Student: The only cysteine in this target, the bacterial nitrogen regulatory protein P-II, lies on a helix at the site an antibody Fv is meant to recognize.

The target sequence is MKKIEAIIRSSHFYPVKDALHKIGIDFFTFQDVKGVGNQKSEKTIYRGQEYDLGSIARTKITIVASNDSVDEIINAILCSARTGEIGDGKIFISPIEQAIRIRSGERDITAL

The starting antibody is VH: QVQLQQSGPDVVRPGVSVKISCKGSGYTSPFPVFHWVKQSHAKSLEWIGVIIDYLDSTKYNQKFKGKAAITVDKSSSTAYLELARLTSEDSAIYYCASGDYLNAMDYWGQGTSVTVSS VL: DIVLTQSPATLSVTPGDSVSLSCRASQTVKRRLHWYQQKSHESPRLLIKYADELSSGIPSRFSGSGSGTDFTLSINSVETEDFGMYFCQQTSSTPYTFGAGTKLELK

Modelled complex:
């Protein structure tokens, strides 16, 4: 099993969600995050002065899936989240030792 | 526009190997995915396999395991299909195709005819 | 392997007729069913993907429907350029498989 974490433009959340649905990935988590990178960051104004917050708003999607599904999930995210511009985000893949469904104690693929 | 240019036809004797090339161009995305499809007798289509080179991912139809080898040269955006120990049953047209994340094949090469004759 | 059964094997029509081509899968492929056209001496061309999504540049007289195991390609008012072979393909599980095709020909 693998954990797939995708940091994407928040504007592309629904295109990514639709692509994931089309390949049968209907259950995942997402959250608002802030990133630091090369793209122009958010600015704020306090007492007439512009301040650089040093961060950029993004959406993080987290999916746990079988090894057999990983490549397809990556393709769906890449195809639906890409603009070609700086700030498209990144995908991180890490192993998951075990998944356990809290309600039933089911393990691994049956817990997903 | 995506274009897939395949190598020319081959006429070979039984027992040898052939290697078919498929050069892709015109991609707007850096994520080329290459499928290979066999067409026997102008009707029957069989999926051989797929390569996603940026993921080091190759999947085969089990029917072609040991018969077919799919590789890619990343520097030239060229996919290859090698067919080993050819028999008359391998005589067919071989297509490369570019797929999307649903593996629908949007773009097809012109086909490469392989004829195995004694 | 998932078997796709296409019917009829041959469909003879007059231009202007409306037709439906059937593809039945041996187990559910959800909506991961695609349709291709192949004219004589040409490569296949994608018509419909994901059961009902019309591919770019394909005339609106083509449409797809279905999910699960039963799928239909419809051609409203057949034109002479539409004659040829039509294949369905599933990409729900490997190996990806094609139907044997339906030949659309002039009556």
């Amino acid at each position: 099993m693998k954990k797939i974490e995708a940091i994407i433009r928040s504007s592309h959340f629904y295109p990514v969600k639709d692509a994931l649905h089309k390949i049968g990935i209907d259950f995942f988590t997402f959250q608002d995050v802030k990133g630091v990178g090369n793209q122009k960051s958010e600015k704020t104004i306090y007492r007439g002065q512009e301040y650089d917050l040093g961060s950029i708003a993004r959406t993080k999607i987290t999916i746990v899936a079988s090894n057999d599904s990983v490549d397809e999930i990556i393709n769906a995210i890449l195809c639906s989240a890409r603009t070609g511009e700086i700030g498209d985000g990144k995908i991180f893949i890490s192993p998951i030792e075990q998944a356990i469904r809290i309600r039933s104690g089911e393990r691994d693929i049956t817990a997903l | 526009q995506v274009q897939l240019q395949q190598s020319g036809p081959d006429v070979v004797r039984p027992g040898v190997s052939v290697k078919i090339s498929c050069k892709g161009s015109g991609y707007t995305s850096p994520f080329p995915v290459f499928h290979w499809v066999k067409q026997s007798h102008a009707k029957s289509l069989e999926w051989i396999g797929v390569i996603i080179d940026y993921l080091d991912s190759t999947k085969y139809n089990q029917k072609f395991k040991g018969k077919a080898a799919i590789t890619v040269d990343k520097s030239s955006s060229t996919a290859y299909l090698e067919l080993a120990r050819l028999t008359s049953e391998d005589s067919a047209i071989y297509y490369c195709a570019s797929g999307d994340y649903l593996n629908a094949m949007d773009y097809w090469g012109q086909g490469t005819s392989v004829t195995v004759s004694s | 392997d998932i078997v796709l059964t296409q019917s009829p094997a041959t469909l003879s029509v007059t231009p202007g007729d409306s037709v439906s081509l059937s593809c039945r899968a041996s187990q559910t492929v959800k909506r991961r069913l695609h349709w291709y056209q192949q004219k004589s001496h040409e490569s296949p061309r994608l018509l419909i993907k994901y059961a009902d999504e019309l591919s770019s540049g394909i005339p609106s007289r083509f449409s797809g429907s279905g999910s699960g195991t039963d799928f239909t390609l419809s051609i409203n008012s057949v034109e002479t350029e539409d004659f040829g072979m039509y294949f369905c393909q599933q990409t729900s599980s490997t190996p990806y498989t094609f139907g044997a095709g339906t030949k659309l020909e002039l009556k």

What surrounds that cysteine?

Tutor: Numbering each chain sequentially, target Cys79 shares its helix with Asp71, Glu72, Asn75 and Leu78, and Arg82 follows in a loop. These face the heavy chain, while the light chain reaches Glu72 and a second helix carrying Lys22 and Ile23. All structures and changes in binding here come from computation, not measurement.

Student: The best design so far is always our parent sequence. What about heavy Leu55 to Asp, heavy Tyr101 to Trp and light Glu53 to Lys?

Tutor: Predicted affinity is far lower, with no reliable pose. In the parent, Leu55 rests against target Asp71 and Ile74, Tyr101 spans both helices, and Glu53 pairs with target Lys22. Two replacements could bring like charges together, a plausible cause.

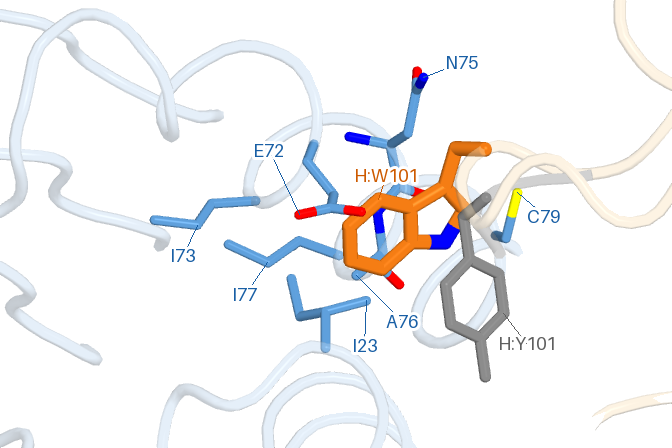
Heavy Tyr101 to Trp, overlaid on the parent pose near target Ile23, Asn75 and Cys79, with the old side chain gray, the new orange and the target blue. Dashes in these pictures mark polar contacts in a single prediction; the text goes by what most predictions agree on, which may be fewer bonds.

Student: And heavy Phe31 to Trp, heavy Tyr54 to Arg and light Glu53 to Tyr?

Tutor: This is predicted to bind much worse, and its placement is uncertain. The original heavy rings both touch target Leu78, and Tyr54 hydrogen-bonds to target Asn75. Arginine may suit that greasy spot poorly, and tyrosine cannot keep Glu53's salt bridge.

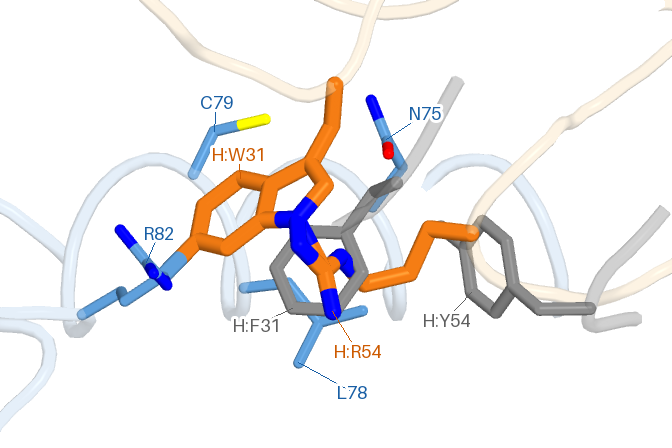
Heavy Phe31 to Trp and Tyr54 to Arg, with target Asn75, Leu78 and Arg82.

Student: What of heavy Thr28 to Ser, Pro30 to Gly and Leu102 to Phe?

Tutor: The predicted effect is strongly negative. Phe102 meets target Asp71, Glu72 and Asn75 in place of Lys22, but Tyr101 leaves Asn75, and glycine loses proline's contact with target Arg82. Glycine may also loosen the loop.

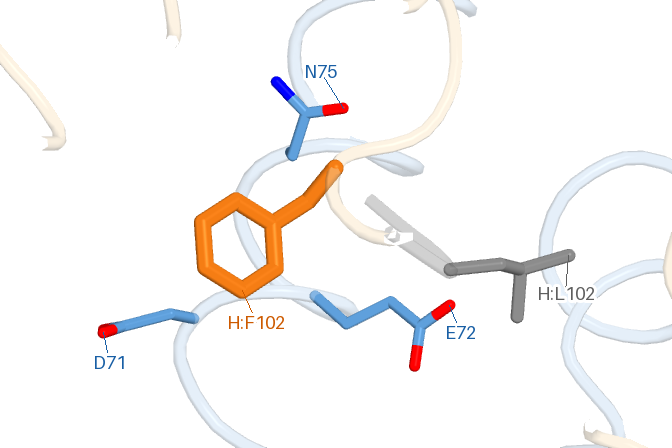
Heavy Leu102 to Phe, with the parent overlaid on the new pose, near target Asp71, Glu72 and Asn75.

Student: Suppose we take heavy Tyr101 to Glu, light Arg31 to Lys and light Ser55 to Val?

Tutor: Predicted affinity is about unchanged, so the parent stays. Glu101 only grazes target Asn75 and Cys79, and neither light position makes steady contact. Heavy Leu102 shifts from target Lys22 to Glu72 and gains a backbone hydrogen bond to Asn75, perhaps offsetting the lost ring.

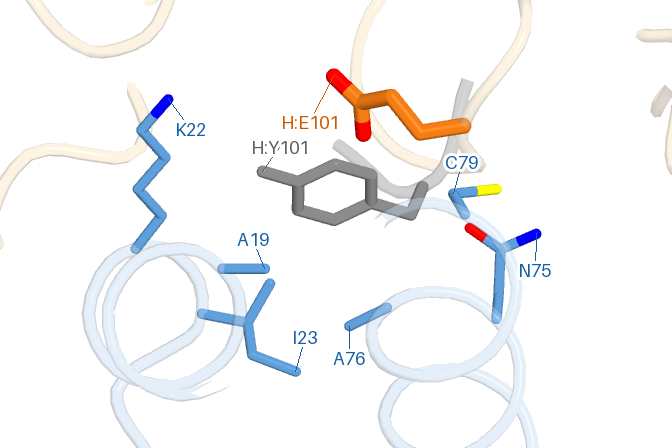
Heavy Tyr101 to Glu, with target Ile23, Asn75 and Cys79.

Student: How about heavy Ile52 to Leu, heavy Leu102 to Ile and light Thr94 to Leu?

Tutor: That is expected to be a stronger binder, and it becomes the parent sequence. Position 102 trades target Lys22 for Glu72 and Asn75, bonding to the latter through its backbone. Heavy Lys59 gains a salt bridge to target Asp71. Leu52 only brushes the target and Leu94 has no steady contact, so any help from them is probably indirect.

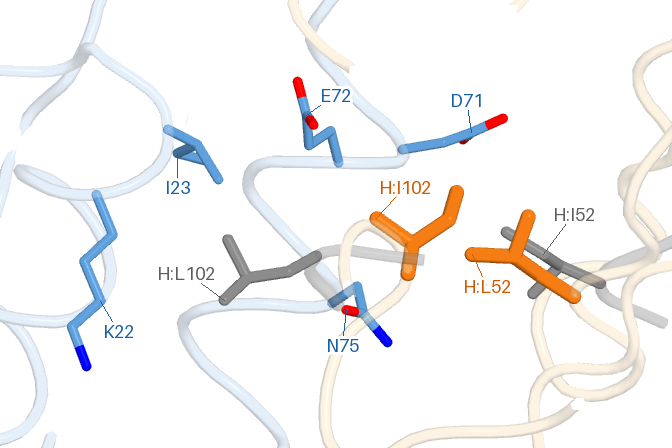
Heavy Leu102 to Ile and Ile52 to Leu, with target Asp71, Glu72 and Asn75.

Student: What happens with heavy Tyr54 to Ile, light Arg32 to Phe and light Thr91 to Lys?

Tutor: Predicted affinity falls sharply. Ile54 cannot keep the hydrogen bond to target Asn75. Phe32 touches target Gly24 but gives up arginine's bonds to Glu72 and the Ile23 backbone, and Lys91 finds no partner. Light Glu53 also loses target Lys22. New contacts elsewhere apparently cannot compensate.

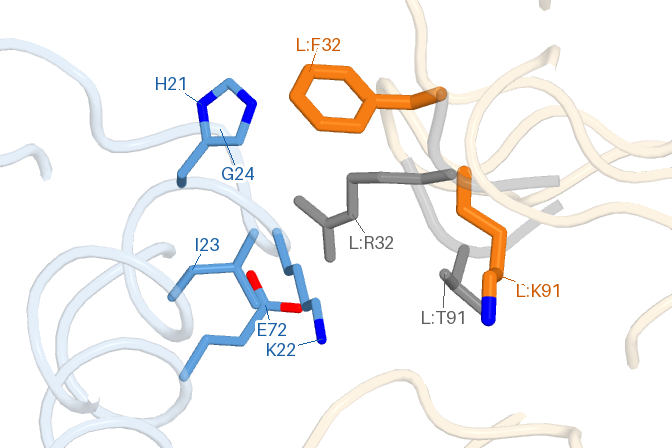
Light Arg32 to Phe and Thr91 to Lys, with target Ile23, Gly24 and Glu72.

Student: And heavy Thr28 to Leu, Tyr101 to Thr and Asn103 to Tyr?

Tutor: We get a much weaker predicted binder. Position 28 loses a backbone hydrogen bond to target Arg82, and Thr101 no longer covers target Ala76 and Cys79. Tyr103 keeps asparagine's bond to target Glu72. Since a design with Glu101 held level, the missing ring may not explain everything.

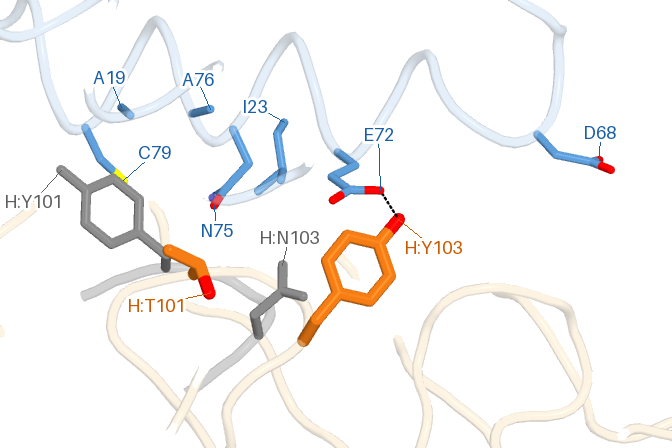
Heavy Tyr101 to Thr and Asn103 to Tyr, with target Glu72, Ala76 and Cys79.

Student: What about heavy Tyr54 to Gln, heavy Ser57 to Asp and light Tyr50 to Ile?

Tutor: The predicted effect is heavily negative, and no dependable pose emerges. Ser57 normally hydrogen-bonds to target Asp71, which could repel another acid. The rings against target Leu78 and Lys22 disappear too.

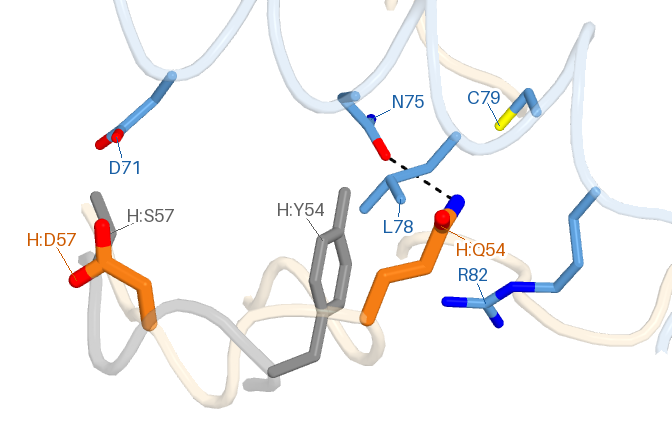
Heavy Tyr54 to Gln and Ser57 to Asp, with target Asp71, Asn75 and Leu78.

Student: Then heavy Leu52 to Phe, Tyr54 to Ser and Ser57 to Glu?

Tutor: It is predicted to bind far worse, again without a trustworthy pose. An acid once more replaces the partner of target Asp71, serine is probably too short to do Tyr54's work, and Phe52 might crowd the loop.

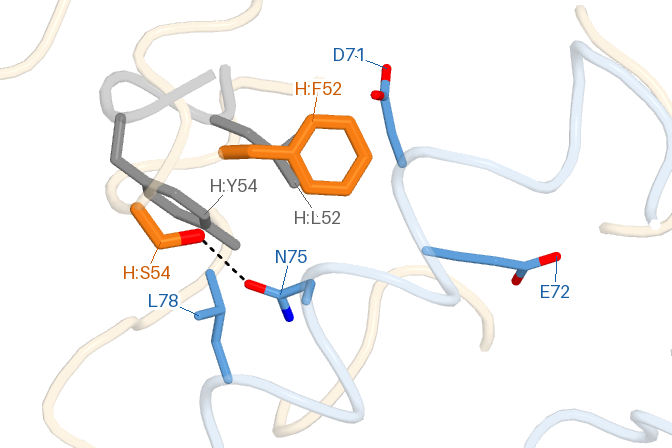
Heavy Tyr54 to Ser and Leu52 to Phe, with target Asp71, Asn75 and Leu78.

Student: How do heavy Ala104 to Leu, light Arg31 to Asn and light Leu94 to Thr fare?

Tutor: Predicted affinity is lower. None touches the target steadily, before or after. However, heavy Lys59 and light Arg32 swap their salt bridges with target Asp71 and Glu72 for hydrogen bonds to the target backbone, possibly a poor trade.

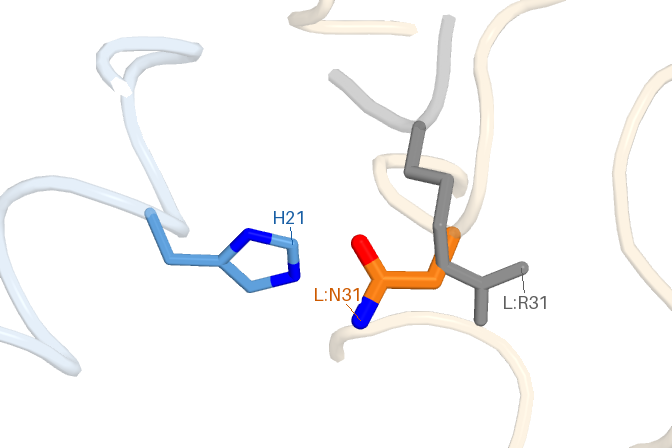
Light Arg31 to Asn, with target His21.

Student: And heavy Leu55 to Ala, Ser57 to Ala and Tyr101 to Arg?

Tutor: Expect a far weaker binder, with no settled pose. The alanines remove bulk beside target Ile74 and the hydroxyl that bonds to Asp71, which may unseat this loop. Arginine also replaces the ring over target Ala76 and Cys79.

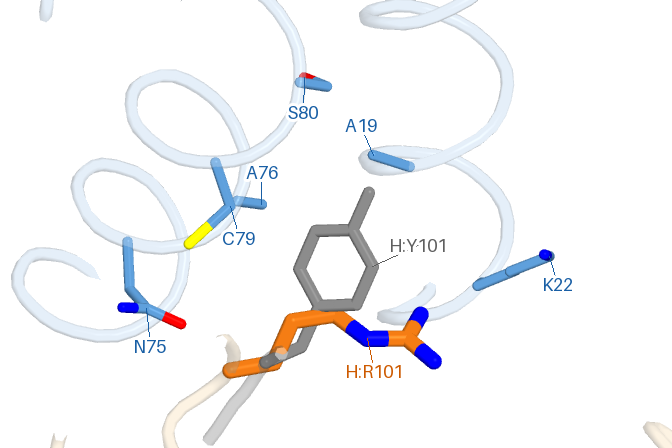
Heavy Tyr101 to Arg, with target Asn75, Ala76 and Cys79.

Student: What if we reverse two replacements, with heavy Ile102 to Leu and light Leu94 to Thr?

Tutor: The predicted effect is negative. Leu102 keeps the backbone bond to target Asn75 but no longer nestles against it, and heavy Lys59 loses its salt bridge. That bridge breaks in both steps restoring Thr94, hinting that Leu94 supports it, though neither step isolates this.

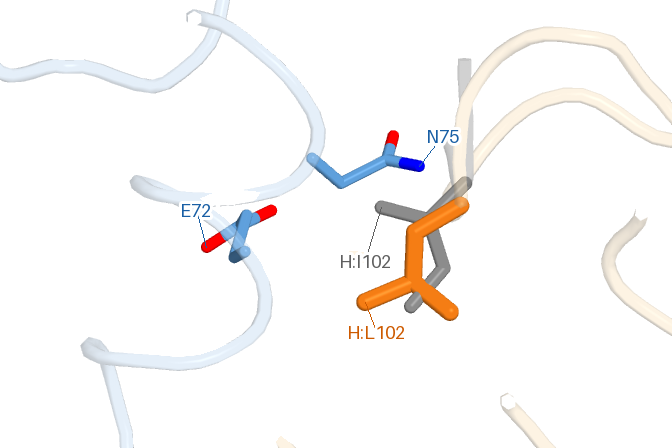
Heavy Ile102 to Leu, with target Glu72 and Asn75.

Student: What of heavy Phe31 to Tyr and Asp100 to Asn?

Tutor: This pair is predicted to bind better and joins the parent sequence. Tyr31 keeps the ring against target Leu78 and Arg82. Where Asp100 merely grazed target Cys79, Asn100 rests on it and adds a backbone hydrogen bond to Asn75. Shedding a negative charge may ease the approach to this acidic helix, although either replacement could be responsible.

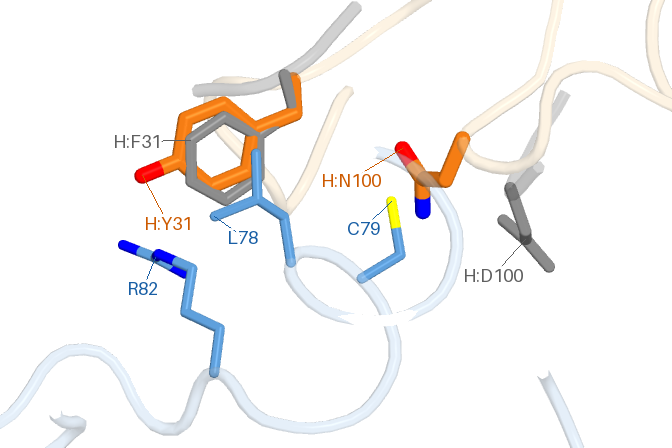
Heavy Phe31 to Tyr and Asp100 to Asn, with target Leu78, Cys79 and Arg82.

Student: And heavy Ser57 to Asn, Ile102 to Pro and Asn103 to Ser?

Tutor: Predicted affinity is much lower. Positions 57 and 103 still hydrogen-bond to target Asp71 and Glu72. Pro102 still touches Glu72 and Asn75, but its backbone bond to Asn75 is gone. Proline has no amide hydrogen to donate, making it the likeliest cause.

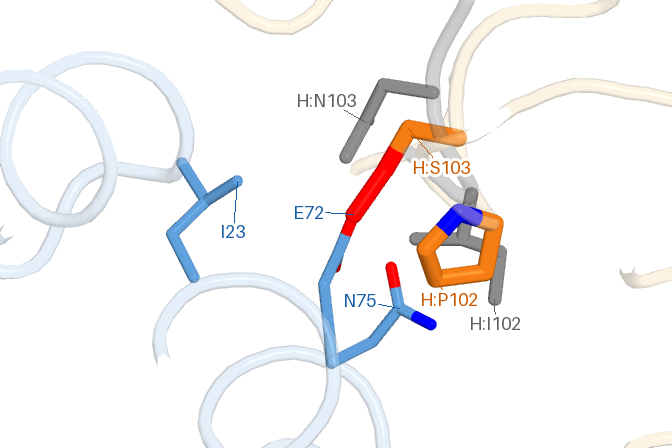
Heavy Ile102 to Pro and Asn103 to Ser, with target Glu72 and Asn75.

Student: How about heavy Phe34 to Tyr, heavy Ala104 to Leu and light Arg31 to Lys?

Tutor: The predicted effect is positive, so all three are kept. The contacts do not explain it: none of these positions touches the target steadily, and heavy Asn103 even loses its bond to target Glu72. Leu104 also appeared in a weaker predicted binder, so context may matter.

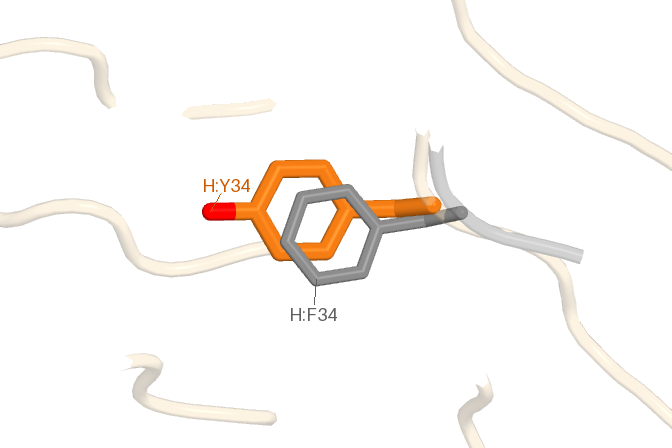
Heavy Phe34 to Tyr, with no target residue close enough to draw.

Student: Which design is best overall?

Tutor: This one, with a confidently modelled interface and far higher predicted affinity than the start. It carries heavy Tyr31, Tyr34, Leu52, Asn100, Ile102 and Leu104, plus light Lys31 and Leu94.

Its sequence is VH: QVQLQQSGPDVVRPGVSVKISCKGSGYTSPYPVYHWVKQSHAKSLEWIGVILDYLDSTKYNQKFKGKAAITVDKSSSTAYLELARLTSEDSAIYYCASGNYINLMDYWGQGTSVTVSS VL: DIVLTQSPATLSVTPGDSVSLSCRASQTVKKRLHWYQQKSHESPRLLIKYADELSSGIPSRFSGSGSGTDFTLSINSVETEDFGMYFCQQTSSLPYTFGAGTKLELK

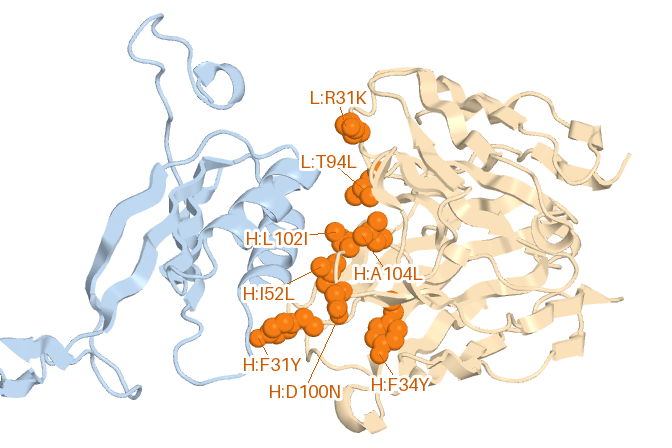
The final complex, with the target pale blue, the antibody pale orange and side chains differing from the start as orange spheres.

Student: So what does this target want from a binder?

Tutor: The predictions favor surrounding target Asn75 with hydrogen bonds, from heavy Tyr54 and the backbones of heavy Asn100 and Ile102. They favor complementary charges: heavy Lys59 at target Asp71, light Arg32 at Glu72 and light Glu53 at Lys22. Heavy Ser57 offers Asp71 a small neutral partner.

Nonpolar surfaces complete the fit. Heavy Pro30 and Tyr31 meet target Arg82, Tyr31 and Tyr54 cover Leu78, Leu55 meets Ile74, and light Tyr50 lies against Lys22. Heavy Tyr101 covers target Ala76 and Cys79, though it may be replaceable.

The predictions disfavor acids beside target Asp71, proline at heavy 102, losing heavy Tyr54 and breaking the salt bridges. Every step combines replacements, so each of these preferences remains an inference.